# Substitutions in a minibinder against an AbiEii/AbiGii toxin family protein

The target was a nucleotidyl transferase AbiEii/AbiGii toxin family protein from Bacillota, possibly a single domain of it.

Target sequence: MPVPLKIDISTGDVITPREIHHQYKLLLEDRSIMLWSYNLETLLSEKIQTVLARGLLNTRMRDFYDLYELSRIYYNKIDIATLKAAFIATCAKRNPKNLRQDAPQVIMKIQQDNTLMALWKSYQKKYTYAVKISYEDIMLSLIQLWKLING

Starting binder sequence: SEEERRERQREYLRRLLEVLRRLVERHRGEPRGPEAAEIFELLVAYFRSGAAETEAELNEFLENLVFYYYLFFGDDDGEDSEAFHELVYQFQQQ

Predicted starting complex, target first:
Amino acid sequence: MPVPLKIDISTGDVITPREIHHQYKLLLEDRSIMLWSYNLETLLSEKIQTVLARGLLNTRMRDFYDLYELSRIYYNKIDIATLKAAFIATCAKRNPKNLRQDAPQVIMKIQQDNTLMALWKSYQKKYTYAVKISYEDIMLSLIQLWKLING
Amino acid sequence: SEEERRERQREYLRRLLEVLRRLVERHRGEPRGPEAAEIFELLVAYFRSGAAETEAELNEFLENLVFYYYLFFGDDDGEDSEAFHELVYQFQQQ
């Protein structure tokens, strides 16, 4: 990361506070574009692959919350072709057996599992930010993301 | 009252940055620790400069903080991670 803009600013002209704010805004925007263009679809693919690969053994309720929150905030910024490619790359790297073929059945089993439902209810009781997010809501987010990958 | 709402949003963003500072320190020794610290300083400089003025700009900054969090600290299960999620929720309730 570059040092603060004052170091990068020439001594030839007076630099106003507005110009300093503008320089930081440009640097943050450039950095954010680089982070998002490289990482959003990879981040989503890795989290989706983990949930599907572990199936009913995945008791980390934070993983379901993360998929819900990432979907809610960034759904309209997902490049579908990039997401599909990232999922293929993640699966190739981790070499899961038949994950793509099995995913619809795995999702159905998760959706209907009473143990995972109970764990989610406990998660909601513990964390205020999850209170209004039902098990159905987190399952719909998972299904929606899977449809983007598999559609 | 819209200015009061924006002031509350700015306070939540300041608290989010404080939580992120603790996460950066906790994870400094990890392979991506230096990268996370570098980007964190830019986020702080941007916020302290006052560049985010409108409600849309404050919301956009929140989205950058959330993405930054998930990229570097998404697997953290500690109290700072819990605080981060709660503060994001509180910001969104404004």

All structures and binding outcomes below were predicted by computation, and none was measured.

## 1. E35K/S49T/Y70D

The starting binder was changed by E35K/S49T/Y70D, and a large impairment of predicted binding followed. No reliable pose emerged. Tyr70, on binder helix 3, had hydrogen-bonded to target Asp66 and lain against Glu69 and Leu70. Aspartate would remove the ring and bring negative charge toward two acids, a plausible cause, although the helix 2 substitutions could have contributed.

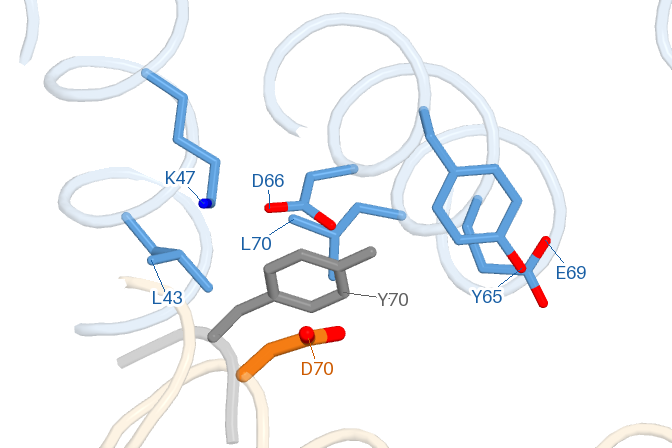
Y70D near target Asp66, Glu69 and Leu70, with the old side chain gray, the new one orange and target residues blue. The close-ups each come from a single predicted structure, whose polar contacts are dashed; some don't hold up in repeat predictions, and the text doesn't count them.

## 2. E38M/Y46K/Y70R/H85D

Predicted binding deteriorated sharply after E38M/Y46K/Y70R/H85D, and the binder's placement became uncertain. Three interface rings were replaced by charged groups. These included Tyr46 on helix 2, which had rested on target Tyr24, Lys25 and Leu28, and His85 on helix 4, which had met target Arg62, Tyr65 and Tyr129. The combined loss of packing probably outweighed any new attraction.

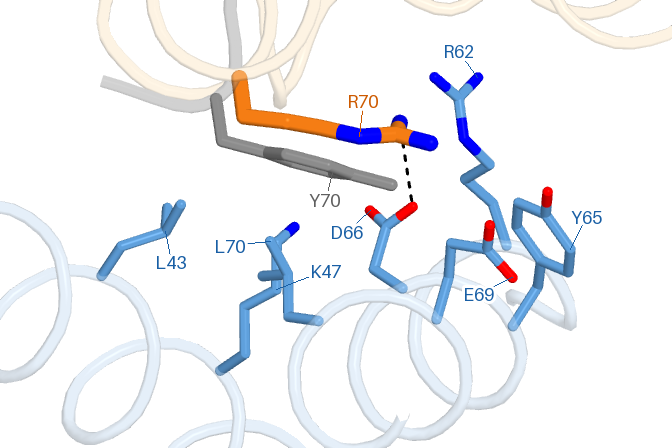
Y70R with target Lys47, Asp66, Glu69 and Leu70.

## 3. E38Y/L43F/D77I/S81A

Following E38Y/L43F/D77I/S81A, the modelled complex was less stable. Binder Phe43 reached target Tyr24, while Tyr38 only grazed target Leu5 and Gln23. Isoleucine could not reproduce the salt bridges from binder loop residue Asp77 to target Arg60 and Arg62, and binder Glu57 lost its bridge to target Lys25. The added packing apparently did not compensate.

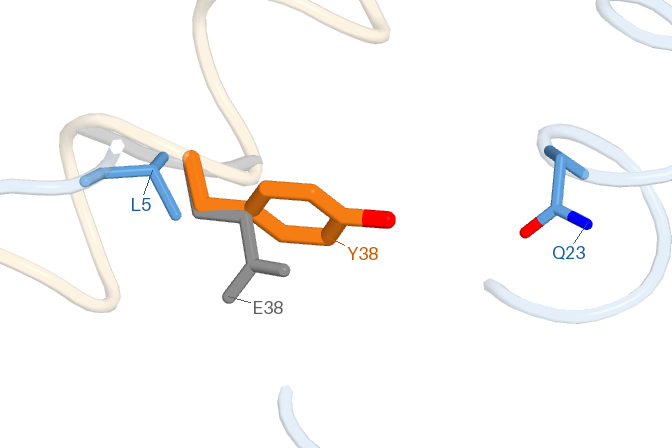
E38Y near target Leu5 and Gln23, with the old binder overlaid on the new pose.

## 4. A51D/F67H/Y70F

The computed effect of A51D/F67H/Y70F on binding was strongly unfavorable. Phe67, on binder helix 3, had occupied a largely hydrophobic site formed by target Leu35, Trp36, Asn39, Leu40 and Tyr74. The smaller, more polar histidine kept side-chain packing only with Leu35 and Trp36. Binder Phe70 lacked the hydroxyl for bonding to target Asp66, and the bridge to target Lys25 also disappeared.

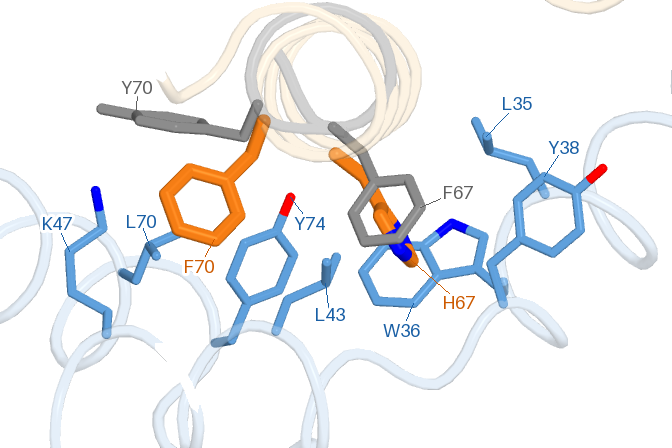
F67H and Y70F with target Leu35, Trp36, Lys47, Leu70 and Tyr74.

## 5. E38L/S49H/Y70H/D77E

The substitutions E38L/S49H/Y70H/D77E had no net effect on predicted binding and were not retained. In a shifted pose, binder His70 hydrogen-bonded to target Glu69 and contacted Leu43, Lys47, Asp66 and Leu70, suggesting that another hydrogen-bonding ring could serve here. Binder Glu77 kept the bridge to target Arg60 but not Arg62, and His49 lost serine's contacts with target His21.

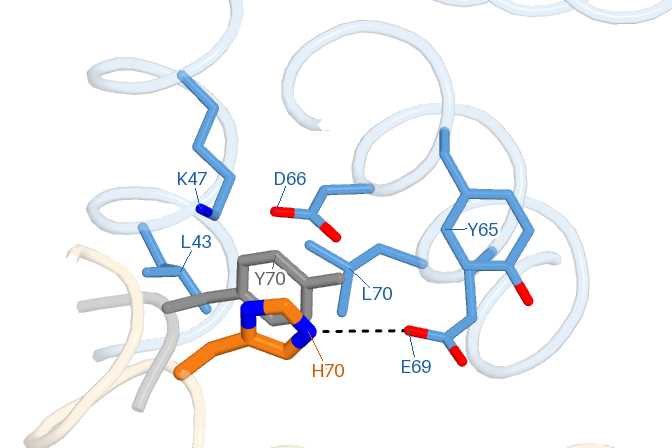
Y70H among target Leu43, Lys47, Asp66, Glu69 and Leu70.

## 6. E38W/I39H/Y70P/H85M

Predicted binding after E38W/I39H/Y70P/H85M fell steeply, leaving no dependable pose. Proline removed the Tyr70 ring and may have distorted binder helix 3. Binder residues Ile39 and His85, both of which had packed against the target, changed too, so the cause remained unresolved.

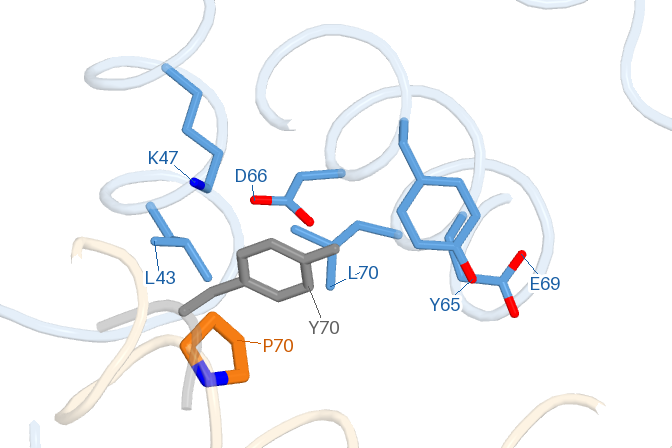
Y70P beside target Asp66, Glu69 and Leu70.

## 7. E38I/S49V/F67V

With E38I/S49V/F67V, the modelled complex lost stability. Binder Val67 touched only target Trp36 and was probably too short to fill the phenylalanine site. Binder Val49 traded serine's backbone hydrogen bond to target His21 for packing on Pro17 and Ile20, and binder Ile38 reached target Ile7.

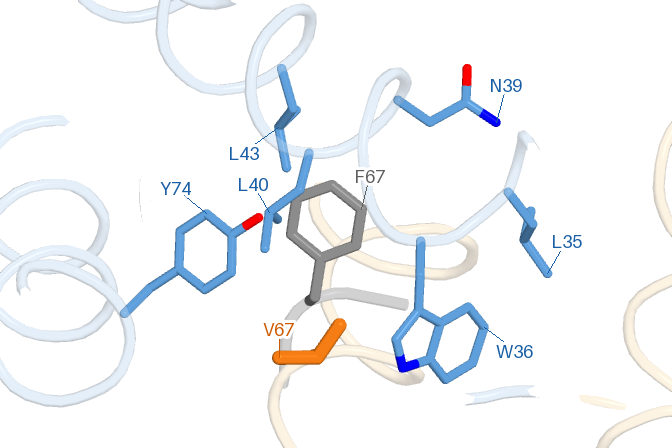
F67V with target Leu35, Trp36, Asn39, Leu40 and Tyr74.

## 8. E35D/E38D/I39M

The predicted effect of E35D/E38D/I39M on binding was unfavorable. On binder helix 2, Met39 met target Arg31 and Leu35 just as isoleucine had, and neither aspartate made a lasting contact. The contacts did not explain the decline, though aspartate generally supports helices less well than glutamate.

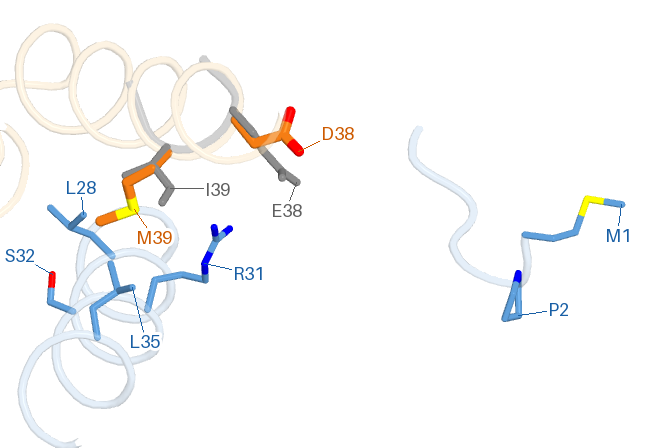
I39M and E38D near target Leu28, Arg31, Ser32 and Leu35.

## 9. A45E/Y46F/Y70R/S81D

Introducing A45E/Y46F/Y70R/S81D severely impaired predicted binding, and no pose could be trusted. As in variant 2, arginine at binder position 70 accompanied a large loss despite the nearby target acids, suggesting that opposite charge could not replace a ring. Glutamate at binder position 45 may also have crowded target Tyr24, where alanine had packed.

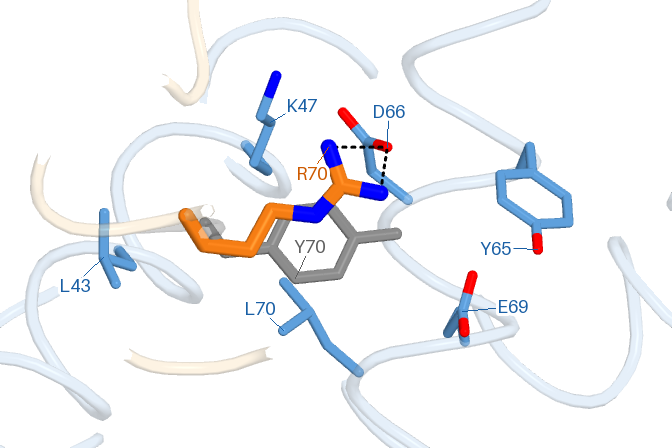
Y70R near target Tyr65, Asp66, Glu69 and Leu70.

## 10. E38Q/A51D/F67Y/E86Q

Computed binding deteriorated greatly after E38Q/A51D/F67Y/E86Q. Binder Tyr67 added a hydrogen bond to the backbone of target Leu40 but lost contact with Asn39, and binder Gln86 bonded to target Thr128 and Tyr129. The bridge from binder Glu57 to target Lys25 vanished, as in the earlier variant with A51D. These changes did not clearly account for so large a loss.

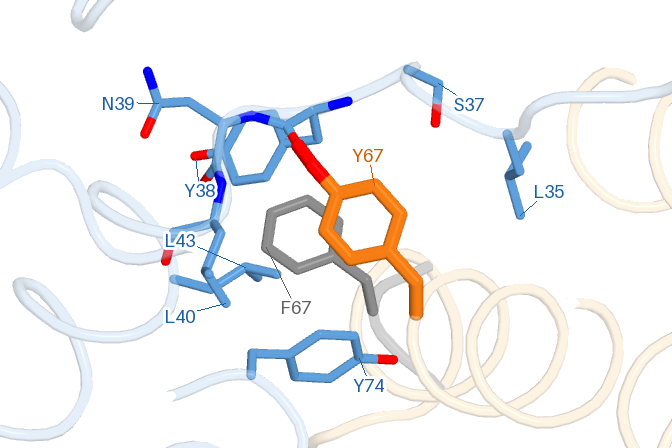
F67Y with target Leu35, Asn39, Leu40 and Tyr74.

## 11. N64E/Y68A/E82D

Following N64E/Y68A/E82D, the modelled complex was more stable. Glu64, on binder helix 3, kept asparagine's hydrogen bond to target Ser32 and added packing against Ser32 and Trp36. Asp82, on helix 4, preserved the contacts with target Tyr127 and gained a salt bridge to Arg62. Binder position 68 had no persistent contact before or after. Both acids plausibly helped, and all three substitutions were carried forward in the best design so far.

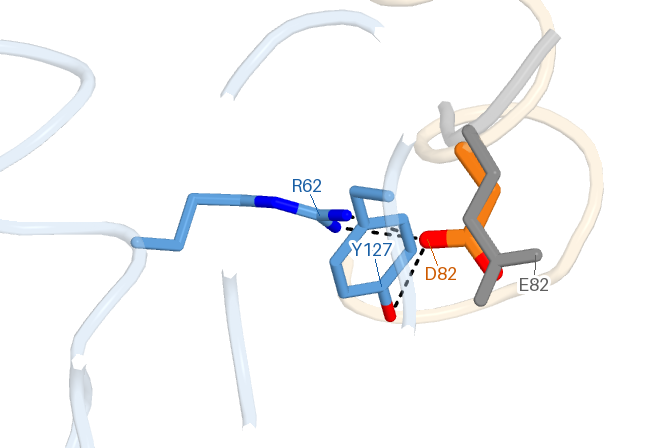
E82D beside target Arg62 and Tyr127.

## 12. I39R/E55D/E60A/V88H

The computed effect of I39R/E55D/E60A/V88H on binding was favorable. Binder Ile39 had by then packed only on target Arg31, whereas arginine, with its long stem and polar tip, lay against Leu35 and Ser32 and hydrogen-bonded to Ser32. New hydrogen bonds also joined binder Arg32 to target Asn39 and binder Glu64 to target Trp36. This network may have outweighed several lost helix 3 contacts, since the other substituted residues hardly met the target. The variant became the best design so far.

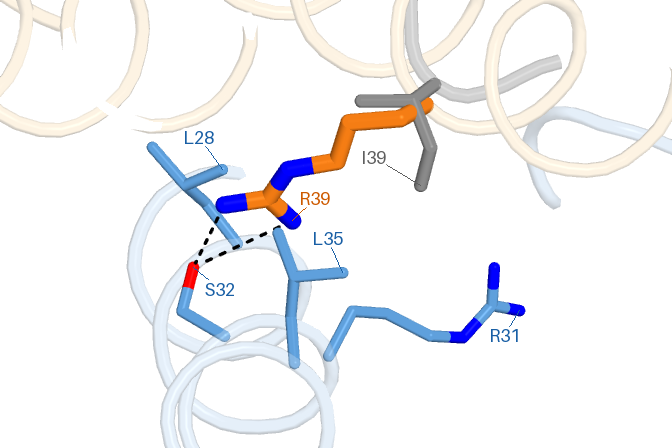
I39R with target Leu28, Arg31, Ser32 and Leu35.

## 13. A60E/E64N/A68Y/D82E

The best design so far was changed by the reversions A60E/E64N/A68Y/D82E, and predicted binding was heavily impaired. Binder Asn64 touched target Leu28 in place of glutamate's hydrogen bonds to Ser32 and Trp36, and the bond to target Asn39 disappeared. Binder Glu82 still paired with target Arg62, and Glu60 gained a bridge to target Lys25, making position 64 the likelier, though unproven, cause.

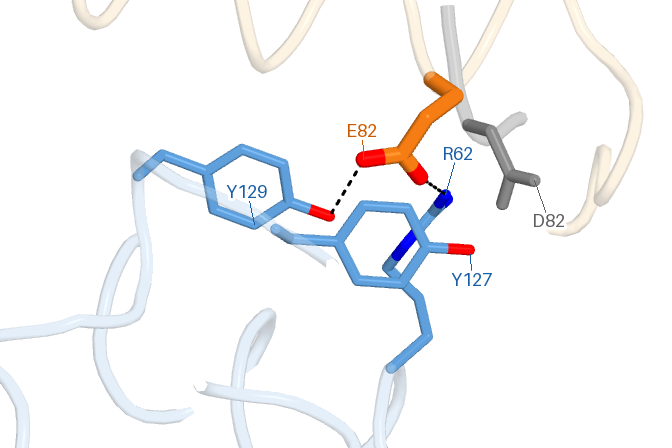
D82E with target Arg62, Tyr127 and Tyr129.

## 14. E35D/E64K/D76R/D82P

Predicted binding after E35D/E64K/D76R/D82P dropped sharply. Binder Lys64, which could not accept hydrogen bonds as glutamate had, left target Ser32 and Trp36 for Leu28. Binder Arg39 also lost target Ser32. Pro82 forfeited the bridge to target Arg62, while Arg76 put positive charge into a binder loop facing target arginines. New salt bridges elsewhere did not appear to offset these changes.

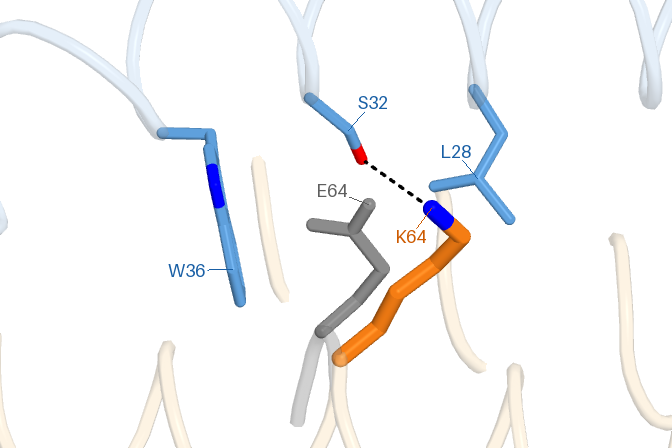
E64K near target Leu28, Ser32 and Trp36.

## 15. R39I/Y46F/Q90A

Following R39I/Y46F/Q90A, the modelled complex was less stable. Binder Ile39 kept target Leu35 but lost arginine's hydrogen bond and packing with Ser32. Binder Phe46 reproduced tyrosine's contacts, and position 90 made no stable contact either way. This supported a role for Arg39 without isolating it.

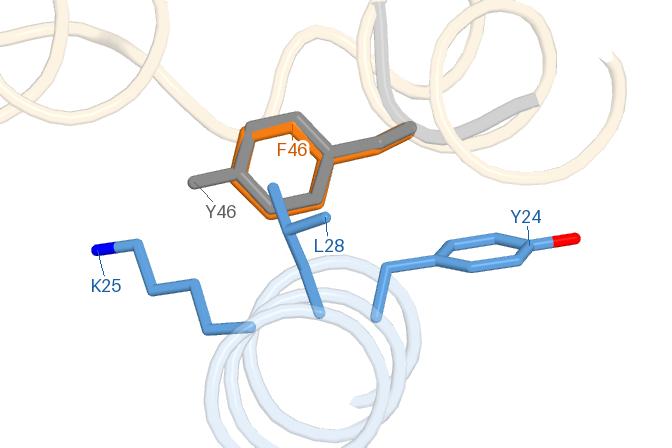
Y46F against target Tyr24, Lys25 and Leu28.

## 16. E41S/L71N/D77E/Y89H

The predicted effect of E41S/L71N/D77E/Y89H on binding was highly unfavorable. Leu71, on binder helix 3, had packed against target Leu35 and Asn39, and polar asparagine held neither. Binder Glu77 and His89 kept their predecessors' partners, target Arg60 and Tyr129, so lost hydrophobic packing was a likely contributor.

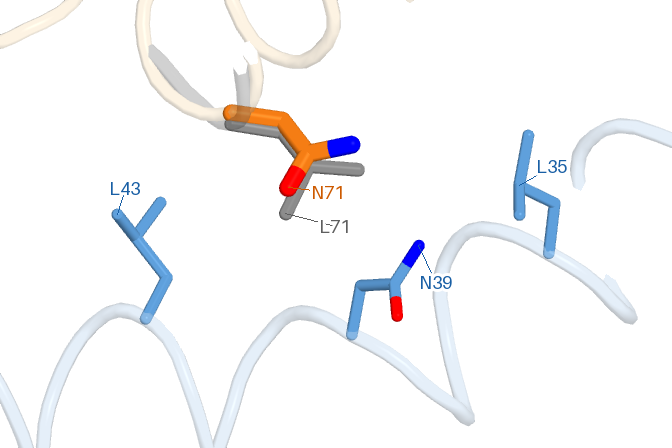
L71N near target Leu35, Asn39 and Leu43.

## 17. S49I/F67W/D75G

A large impairment of predicted binding followed S49I/F67W/D75G. Binder Trp67 retained most of phenylalanine's partners but lost target Tyr74, and Ile49 lost the backbone hydrogen bond to target His21. Binder Arg39 left target Ser32 and approached the like-charged Arg31. The bulkier ring may have displaced the neighboring polar network, although binder Gly75 gained a backbone bond to target Arg60.

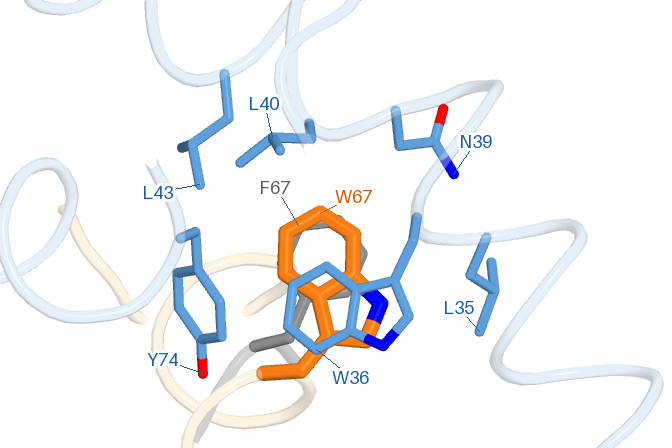
F67W with target Leu35, Trp36, Asn39, Leu40 and Tyr74.

## Final design and the features favored by the target

Variant 12 was the best overall, with a confidently modelled interface and far better predicted binding than the starting design. It carried I39R/E55D/E60A/N64E/Y68A/E82D/V88H.

Final binder sequence: SEEERRERQREYLRRLLEVLRRLVERHRGEPRGPEAAERFELLVAYFRSGAAETDAELNAFLEELVFAYYLFFGDDDGEDSDAFHELHYQFQQQ

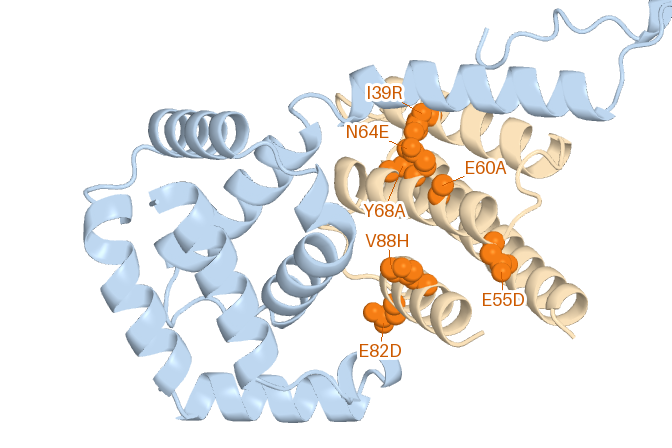
The final complex, with the target pale blue, the binder pale orange and side chains that differ from the start as orange spheres.

Because substitutions were always combined, preferences at single positions remained inferences. The predictions favored a core on binder helix 3: Phe67 in the hydrophobic site between target Leu35 and Tyr74, Leu71 beside it, and a hydrogen-bonding ring at position 70, tyrosine or possibly histidine, facing target Asp66 and Glu69. On helix 2, Leu42 and an aromatic residue at 46 covered the target patch from Tyr24 to Arg31, while His85 and Tyr89 on helix 4 met target Tyr129.

Around this core, the predictions favored long polar side chains, binder Arg39 and Glu64, at target Ser32 and Trp36. They also favored acids at binder positions 57, 77 and 82, opposite target Lys25, Arg60 and Arg62, respectively. They disfavored variants that replaced Phe67 with anything smaller, larger or more polar, put a charged residue or proline at 70, placed asparagine at 71, or removed the acids facing the target's arginines.